The target is the enamine deaminase RidA: MTAREPIRTSDAPPPAGSYSQAIRHQGLVWLAGQTPRTSDGARLNDSSFEVQARQALQNTEAVAVAAGTSLQHAVSVTVYLRDPEDRTEFDDLWRDFVTVPYPARAIVQSDLPGFDIEISAVCAIPE

The starting binder is a nanobody, numbered sequentially along its chain: EVQLVESGGGVVQPGGSLRLSCVASRITIRNYLMAWYRQTPGNQRDWLATITFSGSTAYADSVKGRFTVSRDNAKNTVYLQMNSLRPEDTALYYCRDLFYGYWGQGTLVTVSS

Structure prediction before any mutation:
């Protein structure tokens, strides 16, 4: 049985608890939830939704690339939004990171503590 | 004003090599993921490669093994080394920052028989 491989990169915020940035296993990469923090730990809570969403997407992409994949190969994405009215703006923004065929996606309202968005994803490693 | 300026395009025979450069001004690329795209007439821009702050990379299947993206943060520059070029690689090549989404003006690569 192939061991689960933890992914660690300085290109995304370090874990803030007992979790890995991603786990790679058997051709898939499970990416931890990413919030709008910079890689050096600055929180963008007071920024516009666009800035927060782009930071969360960049963090997710950085971990995916460190794991040998990209959001261009995402199979499943879950997006947590504090304000469900931000759904349309998110859909416009995320096209910079995904391509056809688009991943399966859920967008869920959540009372996020002080920020507007969190993103979790599973990516395939291309063969 | 933020600018990304691509250079290094030109005419090359099949099997040849070119190195593209993308120099940024008024944005410090060390804090952003950078990517290369290309566009043929009548088509949308196709993603080719992404590079992270520390130099991790991912590639589209069509260029993997032939193209190499790299960055020099001290020069605020991203490179695309293109080897084993084919006529199908003829396109306008763009770099892009993935945070703000700025595009360069593009540099033309022509691979002619």
């Amino acid at each position: 049985m192939t061991a689960r491989e933890p992914i660690r990169t300085s290109d995304a915020p370090p874990p803030a608890g007992s979790y890995s940035q991603a786990i790679r296993h058997q051709g898939l990469v499970w990416l931890a939830g990413q919030t709008p923090r910079t890689s050096d730990g600055a929180r963008l809570n007071d920024s516009s939704f666009e800035v927060q969403a782009r930071q969360a997407l960049q963090n997710t992409e950085a971990v995916a690339v460190a794991a040998g994949t990209s959001l261009q190969h995402a199979v499943s994405v879950t997006v947590y939004l504090r304000d469900p009215e931000d759904r349309t703006e998110f859909d416009d923004l995320w096209r910079d990171f995904v391509t056809v065929p688009y991943p399966a996606r859920a967008i869920v309202q959540s009372d996020l503590p002080g920020f507007d968005i969190e993103i979790s994803a599973v990516c395939a490693i291309p063969e | 004003e933020v600018q990304l300026v691509e250079s290094g395009g030109g005419v090359v025979q099949p099997g040849g090599s070119l190195r593209l450069s993308c120099v940024a001004s008024r944005i410090t690329i060390r804090n952003y993921l950078m990517a290369w795209y290309r566009q043929t007439p009548g088509n949308q821009r196709d993603w080719l490669a992404t590079i992270t702050f520390s130099g991790s990379t991912a590639y589209a299947d069509s260029v993997k093994g032939r193209f190499t993206v790299s960055r020099d943060n001290a020069k605020n520059t991203v490179y695309l080394q293109m080897n084993s070029l084919r006529p199908e690689d003829t396109a306008l090549y763009y770099c892009r920052d993935l945070f703000y989404g700025y595009w360069g003006q593009g540099t033309l690569v022509t691979v002619s028989s």

All structures and outcomes below come from a structural model, so they are plausible predictions that no measurement has verified.

What happens when the binder takes threonine in place of Tyr32, isoleucine in place of Phe53 and tyrosine in place of Phe99?

Prediction: Computed binding goes down, so the start remains the working design. Tyr99 keeps Phe99's contacts with target Arg54, Gln55 and Gln58. Ile53, however, loses a backbone hydrogen bond to target Asp11 and most contact with Asp11 and Gln58, which may explain the decline.

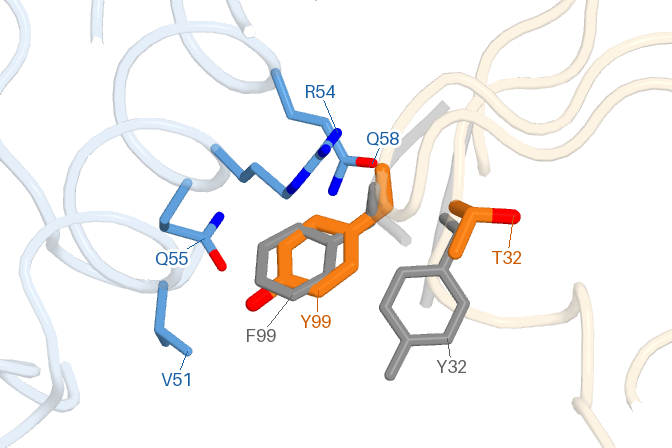
Tyrosine in place of Phe99 and threonine in place of Tyr32, with old side chains gray, new ones orange and target residues, including Arg54 and Gln58, blue. These views use one predicted model apiece and draw its polar contacts as dashes; the text counts only contacts that most of the models share.

How does the binder fare with threonine in place of Ser56, tryptophan in place of Phe99 and lysine in place of Tyr100?

Prediction: Predicted binding is reduced. Trp99 reaches target Val51 but gives up Gln58 and the backbone hydrogen bond to Arg54, perhaps because the larger ring shifts the loop. Binder Phe53 also loses its bond to target Asp11.

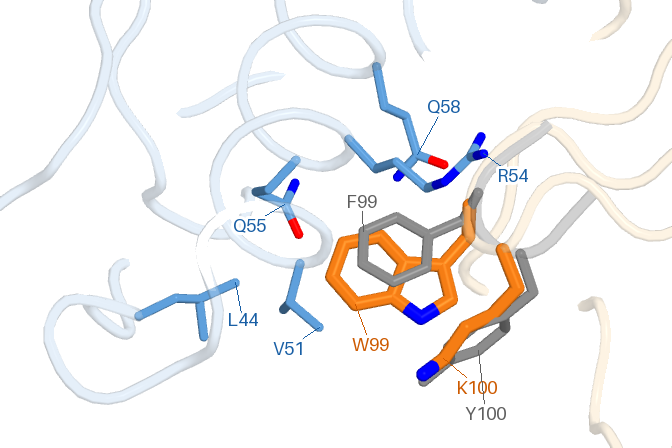
Tryptophan in place of Phe99 and lysine in place of Tyr100, near target Val51, Arg54 and Gln58.

What does histidine in place of Leu33 do?

Prediction: Computed binding goes down sharply. Leu33, in CDR1, lies against target Gln58, Glu61 and Ala62. A rigid polar ring may fit poorly against that helix, though the variant has no reliable placement to inspect.

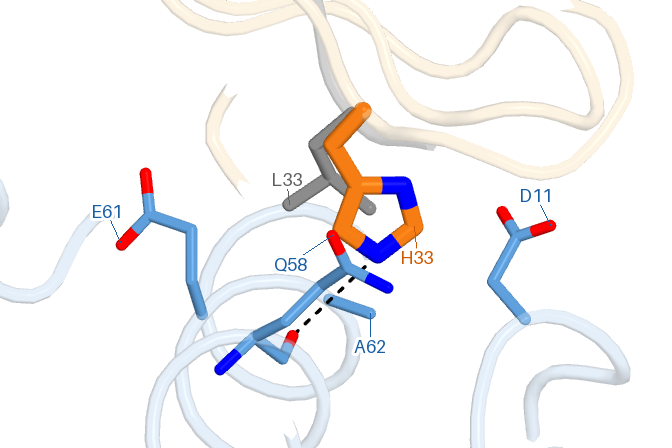
Histidine in place of Leu33, with target Gln58, Glu61 and Ala62.

What follows from leucine in place of Thr52 and glutamine in place of Phe99?

Prediction: Predicted binding is greatly reduced, and the complex becomes uncertain. Leucine lacks the hydroxyl with which Thr52 bonds to target Asp11, and glutamine removes the ring resting on target Arg54, Gln55 and Gln58. Either loss could be responsible.

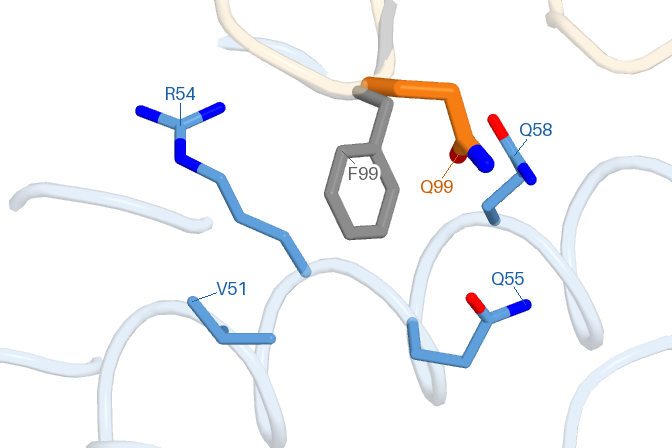
Glutamine in place of Phe99, overlaid on the earlier pose beside target Arg54, Gln55 and Gln58.

What is the effect of arginine in place of Tyr59?

Prediction: Predicted binding is essentially unchanged, and Tyr59 stays. Both residues only graze target His73. Binder Phe53 loses its backbone bond to target Asp11 at no evident cost.

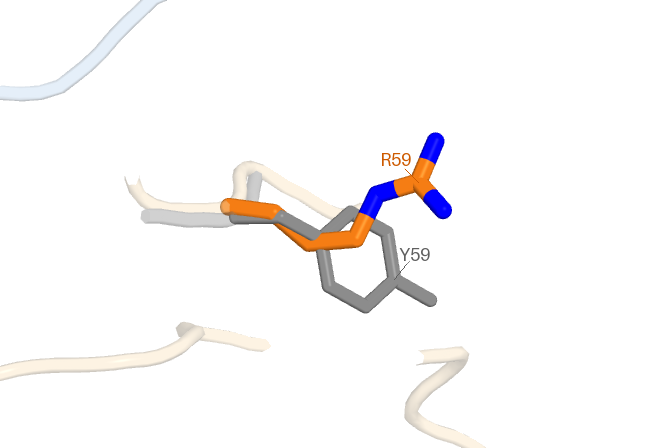
Arginine in place of Tyr59, with no target residue near enough to draw.

How about phenylalanine in place of Ser56 and alanine in place of Thr57?

Prediction: Computed binding goes up, and both CDR2 mutations enter the working design. Ser56 met only target Val65, whereas Phe56 covers Ala66 too, and position 57 stays peripheral. Burying more nonpolar surface probably helps, even though binder Phe53 loses its backbone bond to target Asp11.

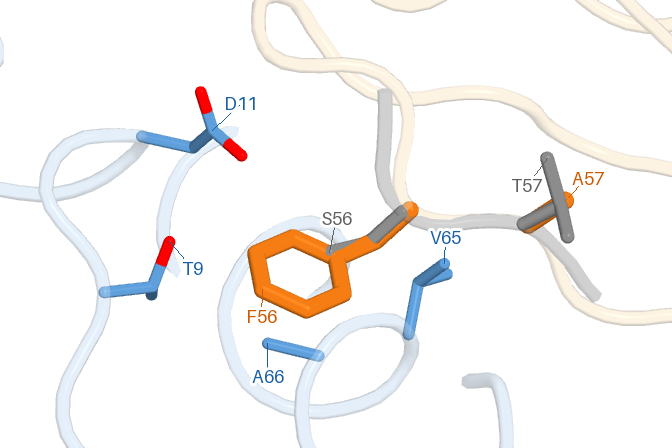
Phenylalanine in place of Ser56 and alanine in place of Thr57, near target Val65 and Ala66.

What happens with asparagine in place of Leu33?

Prediction: Computed binding goes down steeply, leaving no dependable model of the complex. In this working design, the amide apparently fails to make up for leucine's fit against target Gln58, Glu61 and Ala62.

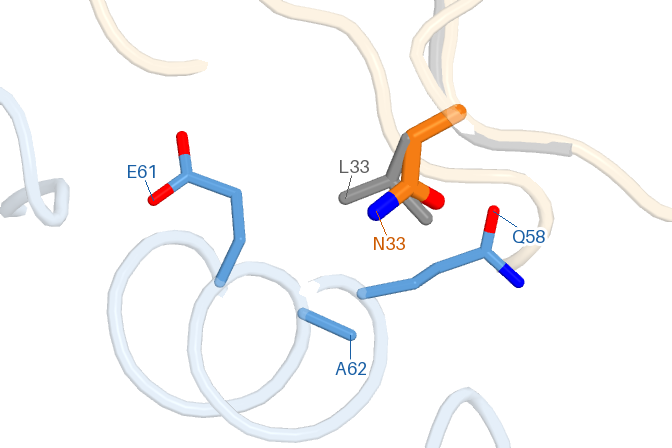
Asparagine in place of Leu33, overlaid on the earlier pose beside target Gln58, Glu61 and Ala62.

What comes of asparagine in place of Ala58, asparagine in place of Arg96 and tyrosine in place of Phe99?

Prediction: Predicted binding is much reduced, and the binder cannot be placed reliably. Neutral asparagine cannot reproduce Arg96's salt bridge with target Asp96, and enlarging Ala58 may crowd target Val65. The mutations' separate effects are unknown.

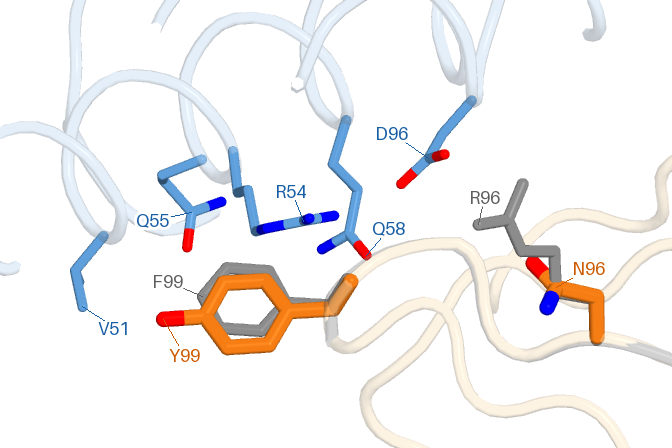
Tyrosine in place of Phe99 and asparagine in place of Arg96, overlaid on the earlier pose with target Arg54, Gln58 and Asp96.

How does threonine in place of both Leu33 and Gly101 perform?

Prediction: Computed binding goes far down, with no trustworthy arrangement of the chains. Shorter, branched threonine may cover target Gln58, Glu61 and Ala62 less well than Leu33. Gly101 makes little contact, but replacing it could constrain CDR3.

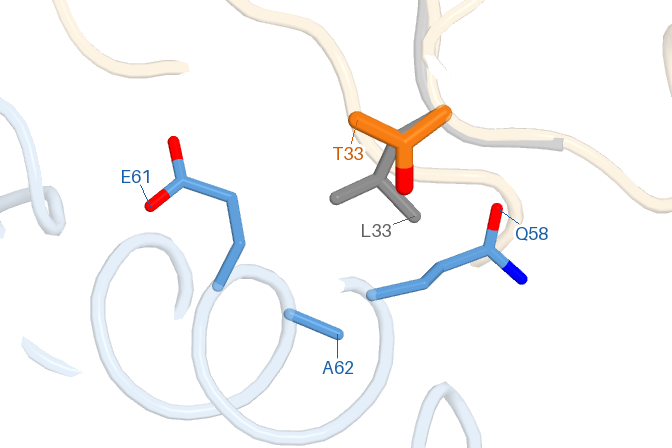
Threonine in place of Leu33, overlaid on the earlier pose beside target Gln58, Glu61 and Ala62.

What does tryptophan in place of Tyr100 do?

Prediction: Predicted binding is improved, and Trp100 is carried forward. Tyrosine hardly reached target Arg54, while tryptophan rests on both Arg54 and Val51. Its broader ring likely suits the valine and the nonpolar stretch of the arginine side chain.

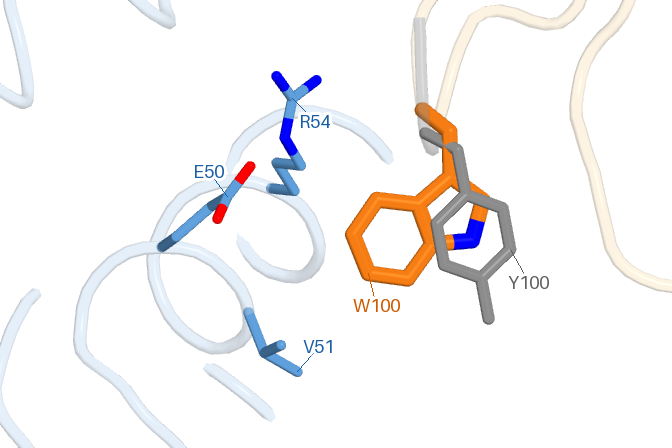
Tryptophan in place of Tyr100, with target Glu50, Val51 and Arg54.

What results from phenylalanine in place of Tyr32, asparagine in place of Leu33 and proline in place of Phe53?

Prediction: Computed binding goes up, and all three join the working design. Asn33 keeps the backbone hydrogen bond to target Gln58 and adds bonds to that residue's backbone and side chain. Binder Thr50 gains a bond to target Glu61, while binder Leu98 eases off target Phe97. Pro53 still touches target Asp11, and Phe32 remains marginal. Since asparagine fared badly earlier, it seems to need the setting provided by Phe32, Pro53 or Trp100.

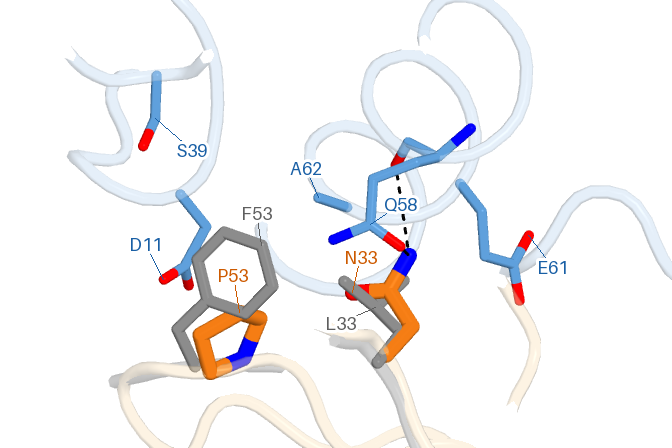
Asparagine in place of Leu33 and proline in place of Phe53, near target Asp11, Gln58 and Glu61.

How about arginine in place of Asn33 and isoleucine in place of Arg96?

Prediction: Predicted binding is severely reduced, and no convincing complex emerges. Arginine may be too long to mimic Asn33's bonds to target Gln58, and isoleucine has no charge to pair with target Asp96.

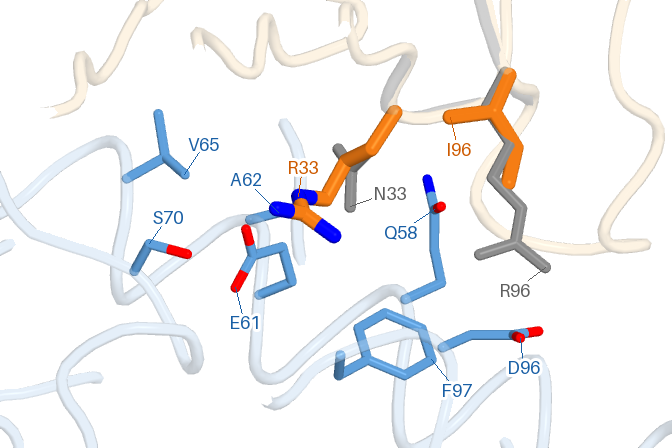
Arginine in place of Asn33 and isoleucine in place of Arg96, overlaid on the earlier pose with target Gln58, Glu61 and Asp96.

What happens with glycine in place of Thr50, isoleucine in place of Phe56 and alanine in place of Leu98?

Prediction: Computed binding goes down. Gly50 loses the hydrogen bond to target Glu61, and Ile56 reaches only target Ala66, where Phe56 also covered Thr9 and Val65. Binder Asn33 loses a bond to target Gln58. New contacts elsewhere, including binder Asp61 against target Glu127, apparently fall short of compensating.

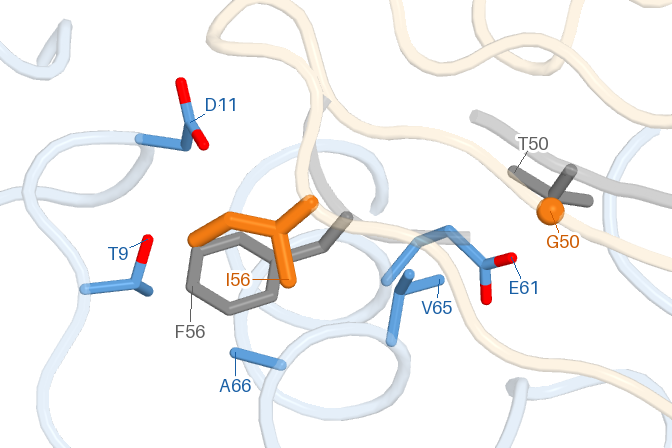
Isoleucine in place of Phe56 and glycine in place of Thr50, near target Thr9, Glu61, Val65 and Ala66.

What follows from valine in place of Leu98 and arginine in place of Phe99?

Prediction: Computed binding goes down a long way. Val98 gains contact with target Phe97 and Arg99 bonds to target Gln55, but position 99 lets go of target Arg54, possibly because like charges repel. Binder Asn33 also loses much of its contact with target Gln58.

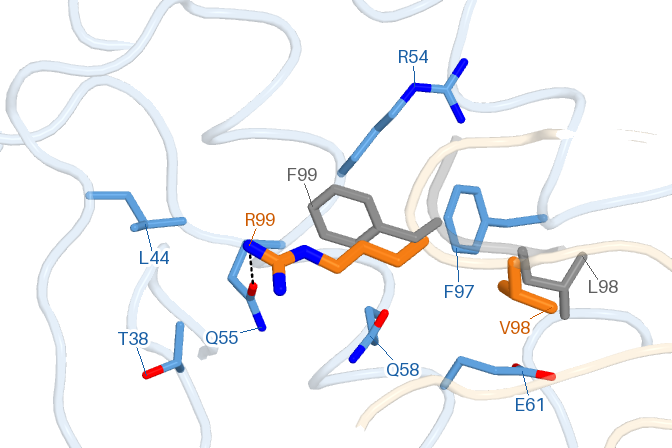
Arginine in place of Phe99 and valine in place of Leu98, near target Arg54, Gln55, Gln58 and Phe97.

What is the effect of histidine in place of Phe32?

Prediction: Computed binding stays about level, and Phe32 is kept. Either ring merely brushes target Gln58, suggesting little direct role for this side chain.

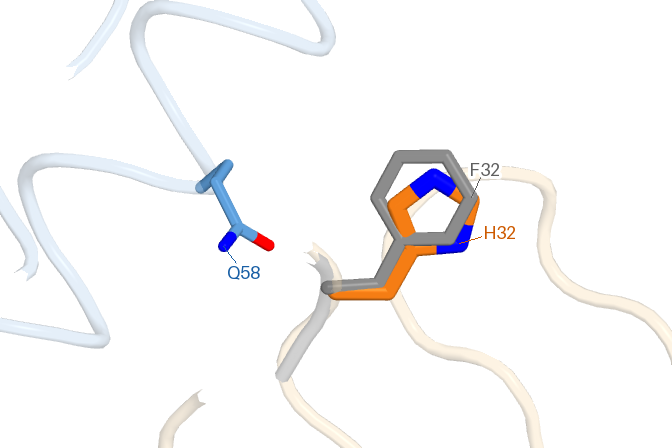
Histidine in place of Phe32, with target Gln58.

How does the binder fare with alanine in place of Ser54 and tryptophan in place of Tyr59?

Prediction: Predicted binding is sharply reduced, and the binder's position becomes doubtful. Ser54 bonds to target Asp11 through both backbone and hydroxyl, and alanine lacks the hydroxyl. That loss is the likelier cause, since position 59 tolerated arginine, though tryptophan may contribute.

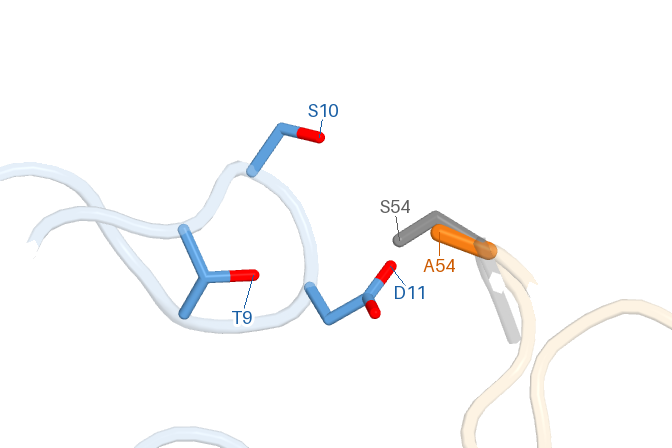
Alanine in place of Ser54, with target Thr9, Ser10 and Asp11.

What does leucine in place of Asn33 do?

Prediction: Computed binding goes down. Leucine lies against target Gln58, Glu61 and Ala62 but makes no hydrogen bond to Gln58, and binder Thr50 loses its hold on target Glu61. This lone reversal shows that the model prefers asparagine in the present setting, probably for its polar network.

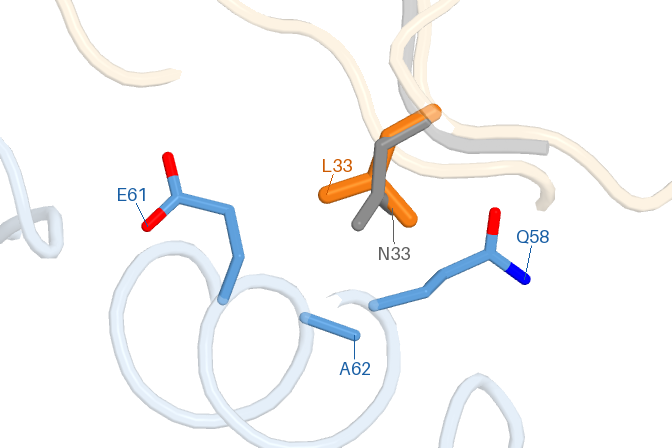
Leucine in place of Asn33, with target Gln58, Glu61 and Ala62.

What about leucine in place of both Asn33 and Phe56?

Prediction: Predicted binding is reduced. Leu33 retains its backbone bond to target Gln58, but the amide's bonds vanish, as does binder Thr50's bond to target Glu61. Leu56, like isoleucine, reaches only target Ala66, suggesting that this patch takes a ring to span.

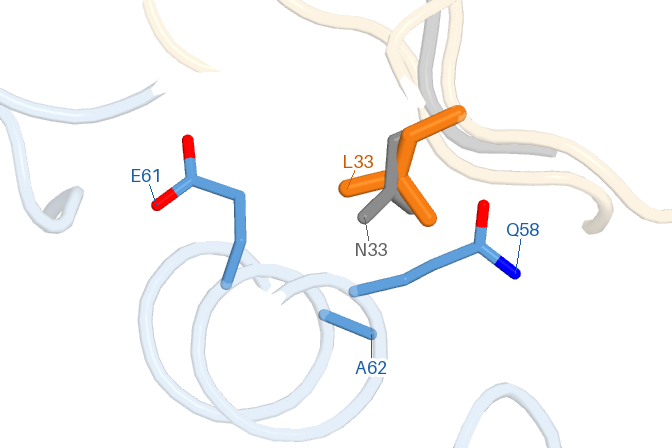
Leucine in place of Asn33, beside target Gln58, Glu61 and Ala62.

What comes of isoleucine in place of Asn33 and tyrosine in place of both Arg96 and Phe99?

Prediction: Computed binding goes down heavily. Ile33 lacks the amide that bonded to target Gln58, Tyr96 trades the salt bridge with target Asp96 for a hydrogen bond, and binder Thr50 loses its bond to target Glu61. Tyr99 gains a bond to target Gln55 but no longer rests against Arg54. These losses probably add up.

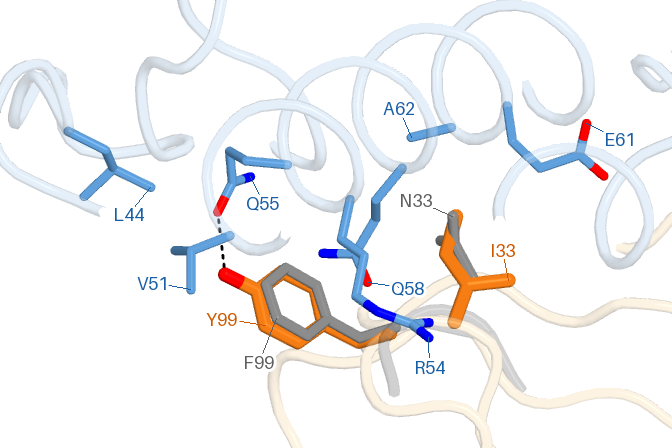
Tyrosine in place of Phe99 and isoleucine in place of Asn33, near target Arg54, Gln55, Gln58 and Glu61.

The best design overall, with predicted binding greatly improved over the start, carries Phe32, Asn33, Pro53, Phe56, Ala57 and Trp100: EVQLVESGGGVVQPGGSLRLSCVASRITIRNFNMAWYRQTPGNQRDWLATITPSGFAAYADSVKGRFTVSRDNAKNTVYLQMNSLRPEDTALYYCRDLFWGYWGQGTLVTVSS

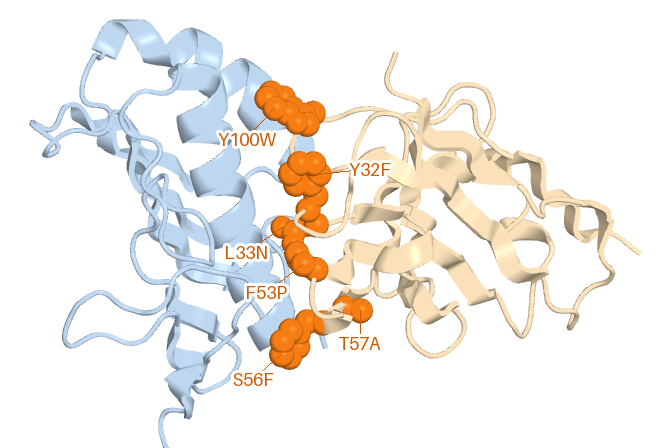
The whole final complex, with the target pale blue, the binder pale orange and side chains that differ from the start as orange spheres.

Against RidA, the predictions favor aromatic rings on the target's helices: binder Phe99 on target Arg54, Gln55 and Gln58, binder Trp100 on target Val51 and Arg54, and binder Phe56 on target Val65 and Ala66.

They also favor well-matched polar partners. The binder's Thr52 and Ser54 hydroxyls meet target Asp11, its Thr50 meets target Glu61, and its positive Arg96 pairs with target Asp96. Binder position 33 is especially sensitive. Asparagine bonded to target Gln58 does best in the final setting, although leucine does far better than asparagine in an earlier one.

Binder positions 32 and 59 appear to allow some variation. The predictions argue against histidine at 33 and, from combined mutations only, against threonine, isoleucine or arginine there. With the same caution, they discourage removing the binder's bonding hydroxyls, neutralizing Arg96, shrinking Phe56 or replacing Phe99.